The target was a PqqD family protein from Demequina. Its binding site combined a largely hydrophobic helical surface with a neighbouring strand and loops bearing acidic residues.

Target sequence: MTNPATASALHRAQGLAHVDHDDYTVVLNLPRLQEQQSPYIFDGTSFAIWNLIDGTRTQEQIAAELADTYGAPRDQVAPDVDAFIAQLLDLGLVTHDPPSDGSVTPVK

Starting nanobody: QVQLVESGGGVVQPGRSLRLSCAASGFPFRFSAMGWYRQAPGKQRELVARIEALSGITNYADSVKGRFTISRDNSKNTMYLQMNSLKPEDTAVYYCAAKSLVSSDREFNYWGQGTQVTVSS

The two are predicted to dock like this:
């Protein structure tokens, strides 16, 4: 079942500590720090995807933007974006839930 | 499960060429940085060449610049190393490596079994 109203923008999780550099970022998940043996480092492609996760894009829009930027077919890019986002969700680094003080309308 | 399988190694005379291949599966190949490392007997494993996923930017060890070329074919999930003008100093086991998208450092996380390259004479 496809429901455009259930597609929501991705947000970085609350409570992350981060150190941003020009071409990579270092992230600690403070609420789950005891489950984390060392910082996460996003560089290269994961840095590019991480920078697109800012509360304004759905997972589908992220895949579309990457496909356009790198001249690749969306159906070839989307499975890899989906796999990476699933990993970030599992680690508690991203969420579909908007910040508590704001309302984010799903992009259609 | 991640699999990296190298092929194309062998014994060649100095000045000749070899092309190594690395067939990859079990991870998002298009988005993973890839590289070739080598290890000669009694020496530390060293980076030979690296290729970024989306940008395609390459980096080479000084000892192989101008002679080796790294490339990737995303449609075949395969990385290559073209090795020209081979020297006895290039004799080593060559390893394919890939970087996971979420990692605790900037190093490669997945490794193949290696393929022997011997430049005799």
């Amino acid at each position: 079942m496809t429901n455009p109203a259930t597609a929501s923008a991705l947000h970085r999780a609350q409570g992350l500590a981060h150190v941003d550099h020009d071409d990579y970022t270092v992230v600690l998940n403070l609420p789950r720090l005891q489950e984390q043996q060392s910082p996460y480092i996003f560089d290269g492609t994961s840095f590019a995807i991480w920078n697109l996760i800012d509360g304004t894009r759905t997972q589908e829009q992220i895949a579309a933007e990457l496909a356009d930027t790198y001249g690749a077919p969306r159906d070839q890019v989307a499975p890899d974006v989906d796999a990476f986002i699933a990993q970030l969700l599992d680690l508690g680094l991203v969420t579909h839930d908007p910040p508590s003080d704001g309302s984010v309308t799903p992009v259609k | 499960q991640v699999q990296l399988v190298e092929s194309g190694g062998g014994v060649v005379q100095p000045g000749r060429s070899l092309r190594l291949s690395c067939a990859a599966s079990g991870f998002p190949f298009r988005f993973s940085a890839m590289g070739w490392y080598r290890q000669a007997p009694g020496k530390q494993r060293e980076l030979v060449a690296r290729i970024e996923a989306l940008s395609g930017i390459t980096n080479y060890a000084d000892s192989v610049k101008g002679r080796f070329t790294i490339s990737r074919d995303n449609s075949k999930n395969t990385m290559y190393l073209q090795m020209n003008s081979l020297k006895p100093e290039d004799t080593a086991v060559y390893y394919c490596a890939a970087k996971s998208l979420v990692s605790s450092d900037r190093e490669f996380n997945y490794w193949g079994q290696g393929t022997q390259v011997t430049v005799s004479s």

All structures and outcomes were computed rather than measured. Residues are numbered sequentially along each chain, not by an antibody scheme.

## Position 30

The first variant put serine in place of Arg30, a CDR1 residue that hydrogen-bonded to and rested against target Gln76. It was predicted to gain affinity and became the current lead. Ser30 hydrogen-bonded to target Asp80 through both backbone and side chain, while binder Asn74 met Gln76. The short polar residue probably fitted closer to the helix.

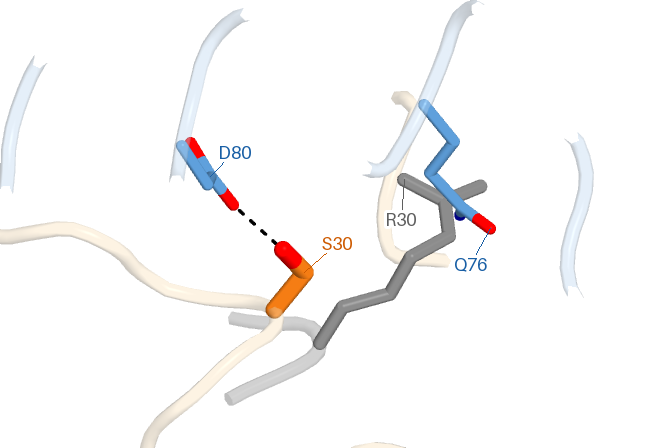
Serine (orange) in place of Arg30 (gray), with target Gln76 and Asp80 (blue). Only one of the repeated predictions is pictured each time, with dashes for its possible hydrogen bonds; a bond that most other predictions lack is treated as absent in the text.

## Positions 55 and 99

Arginine went in place of Ser55, which grazed target Tyr70, and aspartate in place of Lys99, which formed a salt bridge with target Asp43. With these swaps, predicted binding weakened. No reliable pose emerged, but Asp99 may have turned attraction to Asp43 into repulsion.

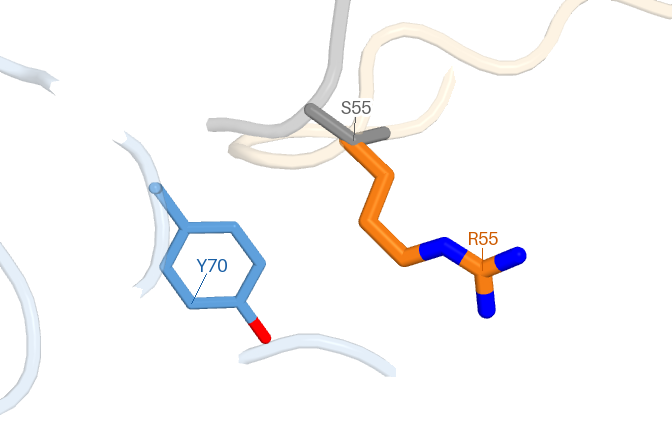
Arginine in place of Ser55, with target Tyr70.

## Positions 30 and 103

This variant carried tyrosine in place of Ser30, the partner of target Asp80, and methionine in place of Ser103 in CDR3, whose backbone hydrogen-bonded to that of target Ile41. The prediction was reduced binding. The geometry was uncertain, though either larger residue could have crowded those bonds.

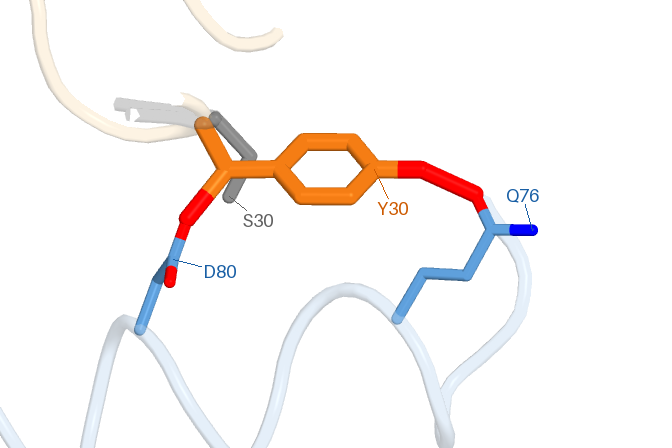
Tyrosine in place of Ser30, with target Gln76 and Asp80.

## Position 31

Tryptophan went in place of Phe31, which nestled among target Thr45, Ile49, Val77, Asp80 and Val81. The variant was predicted to lose affinity. It could not be placed reliably, but the double ring was plausibly too large for this patch.

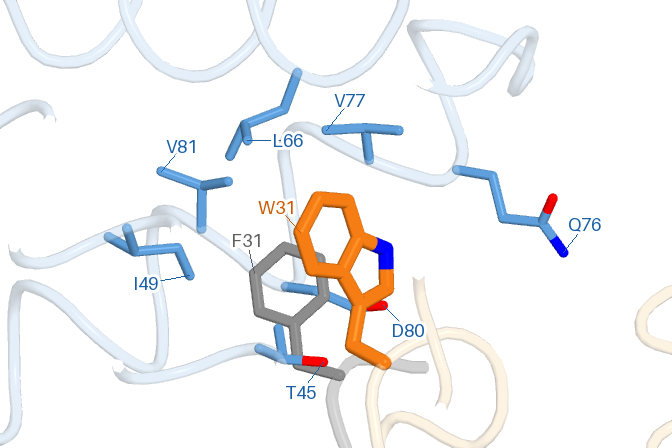
Tryptophan in place of Phe31, with target Thr45, Ile49, Val77 and Val81.

## Positions 102 and 103

Lysine in place of Val102 accompanied methionine in place of Ser103. The valine had touched target Tyr40, Phe42, Phe84 and Leu91, beside the serine's bond to Ile41. When both swaps were introduced, modelled binding weakened. No dependable structure resulted, but burying a charge among hydrophobic residues was one likely cost.

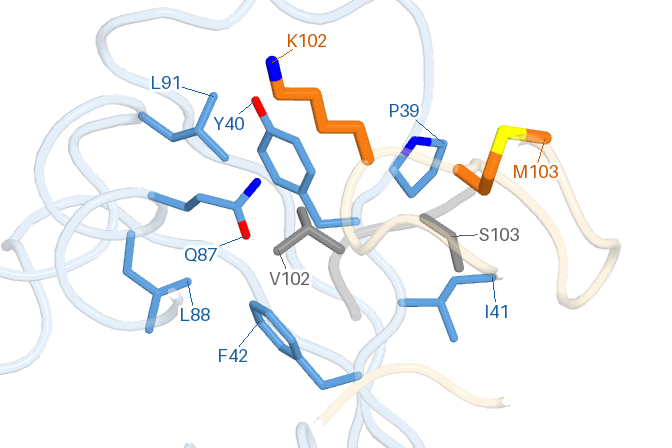
Lysine and methionine in place of Val102 and Ser103, with target Tyr40, Ile41, Phe42 and Leu91.

## Position 105

Arginine went in place of Asp105, which only brushed target Ile41. The prediction was essentially unchanged binding, and the swap was not kept. Arg105 made equally little contact, which may explain why reversing the charge mattered so little.

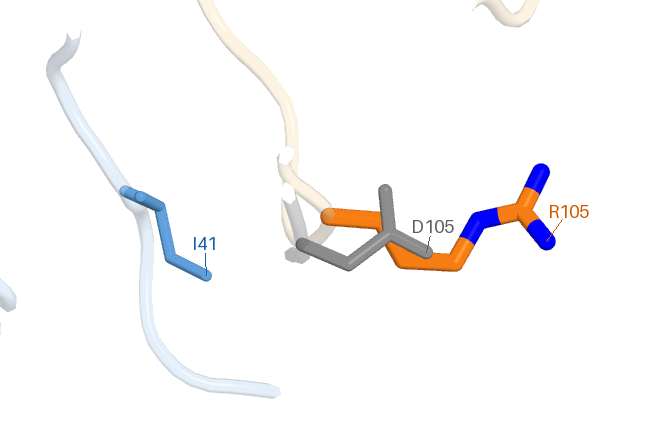
Arginine in place of Asp105, with target Ile41.

## Position 53, threonine

Threonine went in place of Ala53, a CDR2 residue just within reach of target Thr45. The variant was predicted to roughly match the current lead's affinity and was set aside. Thr53 hydrogen-bonded to Thr45, but binder Phe31 lost contact with that residue and Ser30 lost its backbone bond to target Asp80. Gains and losses apparently cancelled.

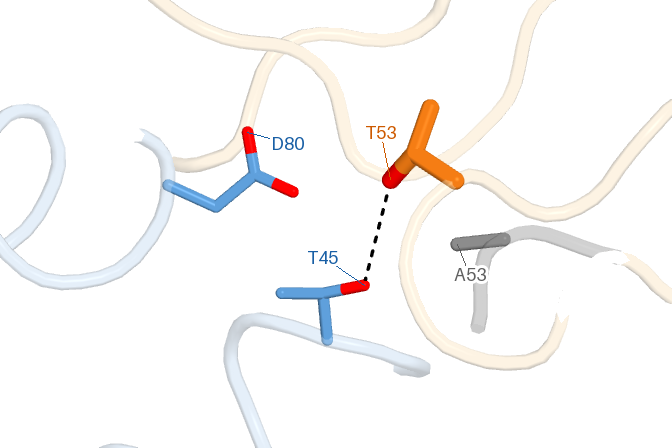
Threonine in place of Ala53, with target Thr45 and Asp80.

## Positions 103 and 106, with leucine

Leucine went in place of Ser103, the partner of target Ile41, and tyrosine in place of Arg106, which formed salt bridges with target Asp23 and Asp43 and lay against Tyr24 and Ile41. Together they weakened predicted binding. The pose was unresolved, but a neutral tyrosine could not have preserved those charge pairs.

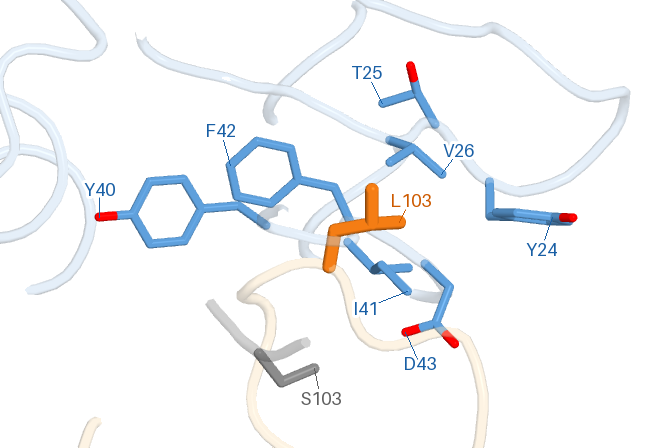
Leucine in place of Ser103, laid onto the earlier design's pose, with target Tyr40, Ile41 and Phe42.

## Positions 54 and 103

Tyrosine in place of Leu54, which leaned on target Tyr70, was paired with isoleucine in place of Ser103, bonded to target Ile41. The calculation pointed to reduced binding. Added bulk at either site might have been responsible, but there was no trustworthy pose to show it.

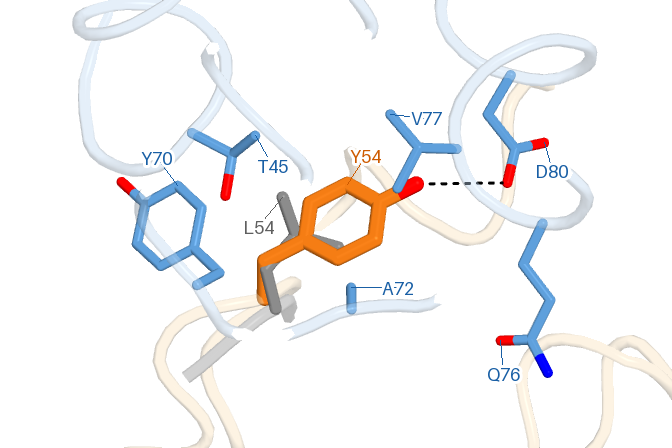
Tyrosine in place of Leu54, with target Thr45, Tyr70 and Val77.

## Position 53, phenylalanine

Phenylalanine went in place of Ala53, which scarcely reached target Thr45. The variant was expected to keep about the same affinity, and alanine stayed. The ring only skimmed target Thr45 and Asp80 while neighbouring contacts rearranged, suggesting a position with spare room but little to grip.

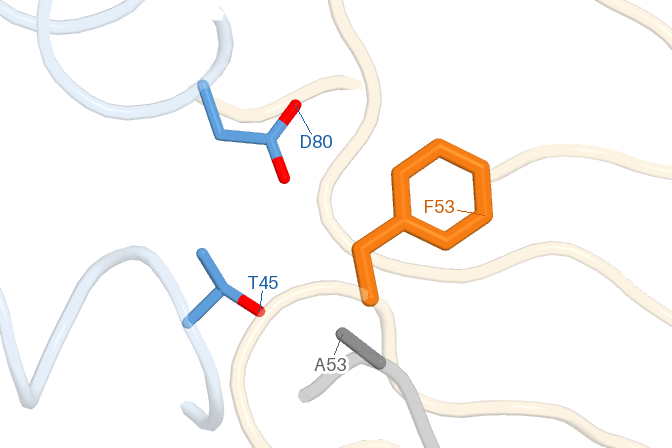
Phenylalanine in place of Ala53, with target Thr45 and Asp80.

## Positions 101 and 103

Isoleucine went in place of Leu101, which touched target Phe84 and made a backbone hydrogen bond to Ser46, and arginine in place of Ser103, opposite target Ile41. With both introduced, computed binding weakened. No clear pose explained this, though earlier branching at 101 or bulk at 103 could have disturbed the backbone bonds.

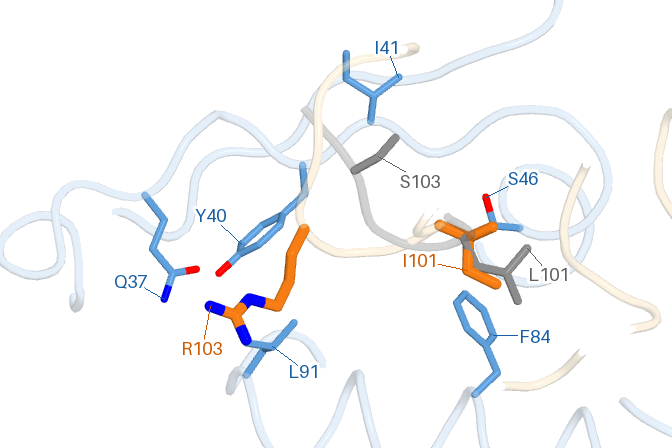
Isoleucine and arginine in place of Leu101 and Ser103, with target Ile41, Ser46 and Phe84.

## Positions 29 and 104

Tyrosine went in place of Phe29, which grazed target Asp80, and aspartate in place of Ser104, which brushed target Ser38, Pro39 and Ile41. The prediction was greatly enhanced binding, and the variant became the current lead.

In a shifted pose, Tyr29 lay against target Ala86, Gln87 and Asp90, hydrogen-bonding to the last, while Asp104 touched and hydrogen-bonded to target Ser38. Both marginal positions had found polar partners, so either could have contributed.

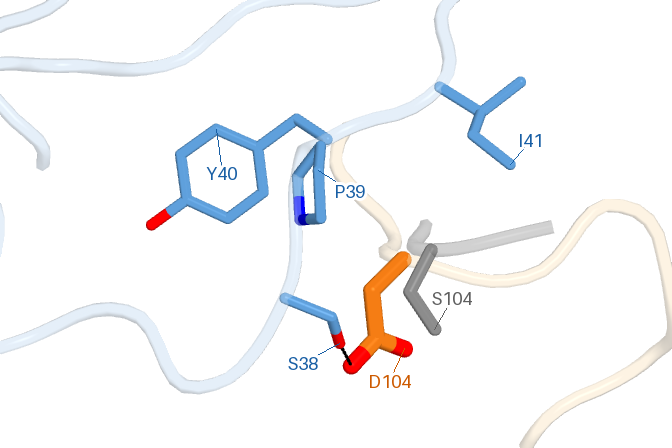
Aspartate in place of Ser104, with target Ser38, Pro39, Tyr40 and Ile41.

## Positions 29 and 31

Phenylalanine returned in place of Tyr29, the partner of target Asp90, and leucine went in place of Phe31, which by then only grazed target Phe84. The variant was predicted to gain affinity and became the current lead.

The pose shifted again. Phe29 made little contact, but Leu31 settled against target Thr45, Asp80 and Val81, and binder Ser30 gained hydrogen bonds to Asp80 and the backbone of target Gln76. The smaller leucine may have seated CDR1 better, although neither swap was tested alone.

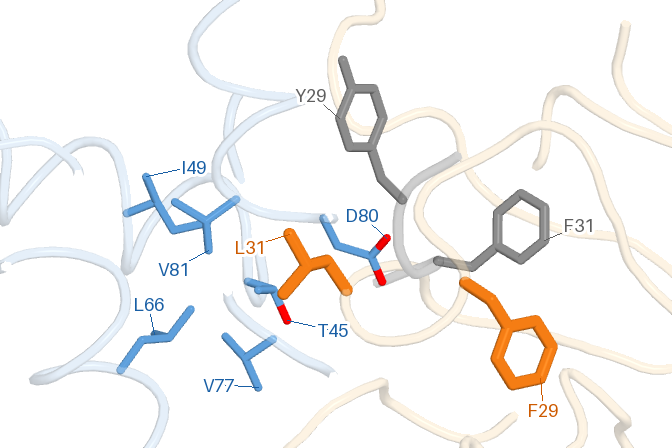
Leucine and phenylalanine in place of Phe31 and Tyr29, with the old binder laid onto the new pose beside target Thr45, Asp80 and Val81.

## Positions 103 and 106, with methionine

Methionine went in place of Ser103, still bonded to target Ile41, and tyrosine in place of Arg106, which engaged target Tyr24, Ile41 and Asp43. With these swaps, predicted binding weakened sharply. Met103 merely skimmed target Pro39 and Tyr40, and Tyr106 found no consistent partner. Losing both the backbone bond and the Asp43 salt bridge probably explained the drop.

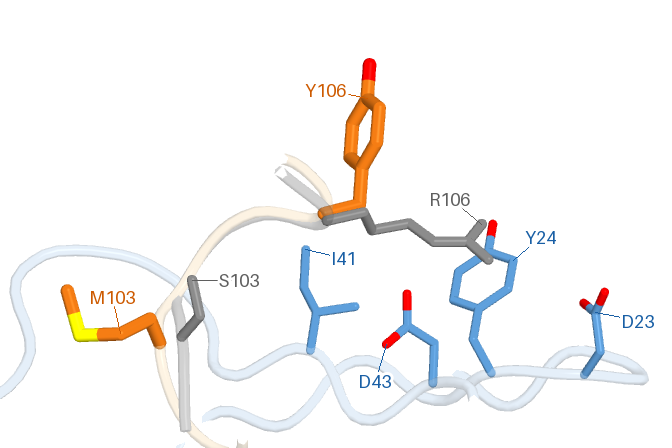
Tyrosine and methionine in place of Arg106 and Ser103, with target Asp23, Tyr24, Ile41 and Asp43.

## Position 103

Tyrosine in place of Ser103, the backbone partner of target Ile41, was tested alone. The prediction was reduced binding. Tyr103 rested against target Tyr40, but the backbone bond disappeared and binder Arg106 lost its packing against target Asp43. A small side chain seemed necessary for the backbones to meet, consistent with every paired swap here.

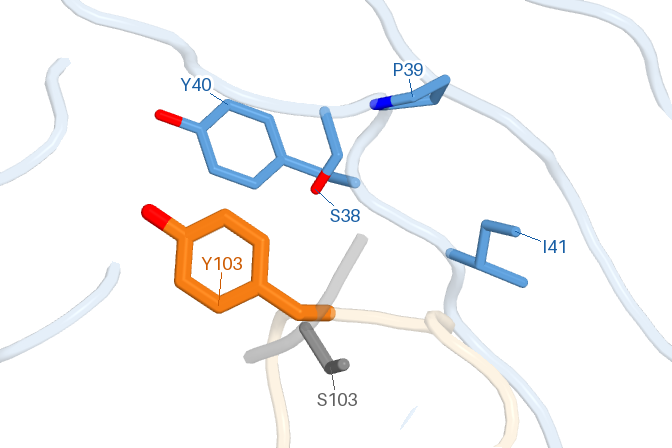
Tyrosine in place of Ser103, with target Ser38, Pro39, Tyr40 and Ile41.

## Positions 31 and 54

Arginine went in place of Leu31, which contacted target Thr45, Asp80 and Val81, and aspartate in place of Leu54, which contacted target Leu66 and Tyr70. The variant was predicted to lose much affinity. No credible pose remained, but the largely nonpolar surface was probably a poor home for charged groups.

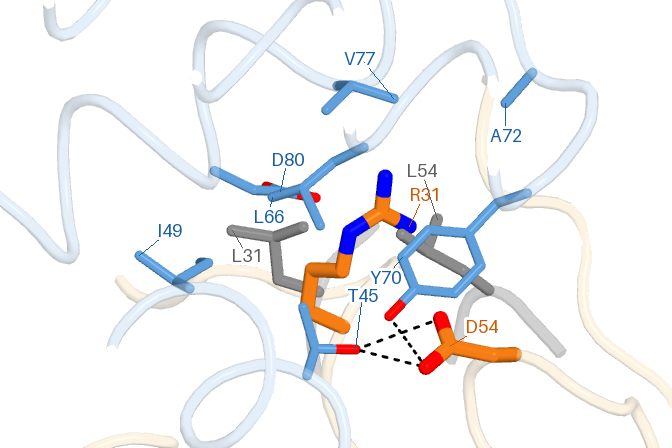
Arginine and aspartate in place of Leu31 and Leu54, with target Thr45, Leu66, Tyr70 and Asp80.

## What the predictions favored

The best design carried serine in place of Arg30, leucine in place of Phe31 and aspartate in place of Ser104. Its interface was modelled with confidence, and its predicted binding far exceeded that of the starting nanobody.

Final sequence: QVQLVESGGGVVQPGRSLRLSCAASGFPFSLSAMGWYRQAPGKQRELVARIEALSGITNYADSVKGRFTISRDNSKNTMYLQMNSLKPEDTAVYYCAAKSLVSDDREFNYWGQGTQVTVSS

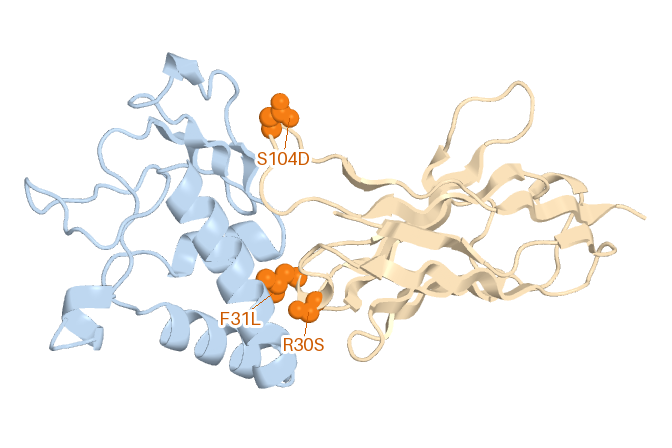
The final complex, with the target pale blue, the binder pale orange and side chains differing from the start as orange spheres.

Against the target's helices, the predictions favored a small hydrogen-bonding residue at binder position 30 and medium-sized hydrophobic ones at 31, 54, 101 and 102. Along the strand and loops, they favored serine at 103 for backbone pairing with target Ile41, and positive charges at 99 and 106 facing target Asp43. Aspartate at 104 sat against target Ser38, though its contribution was never isolated.

Binder positions 53 and 105 tolerated the swaps tried without benefit. The predictions argued against tryptophan at 31 and bulk at 103 and, on the evidence of paired swaps only, against adding charge at the hydrophobic contacts or removing the salt bridges.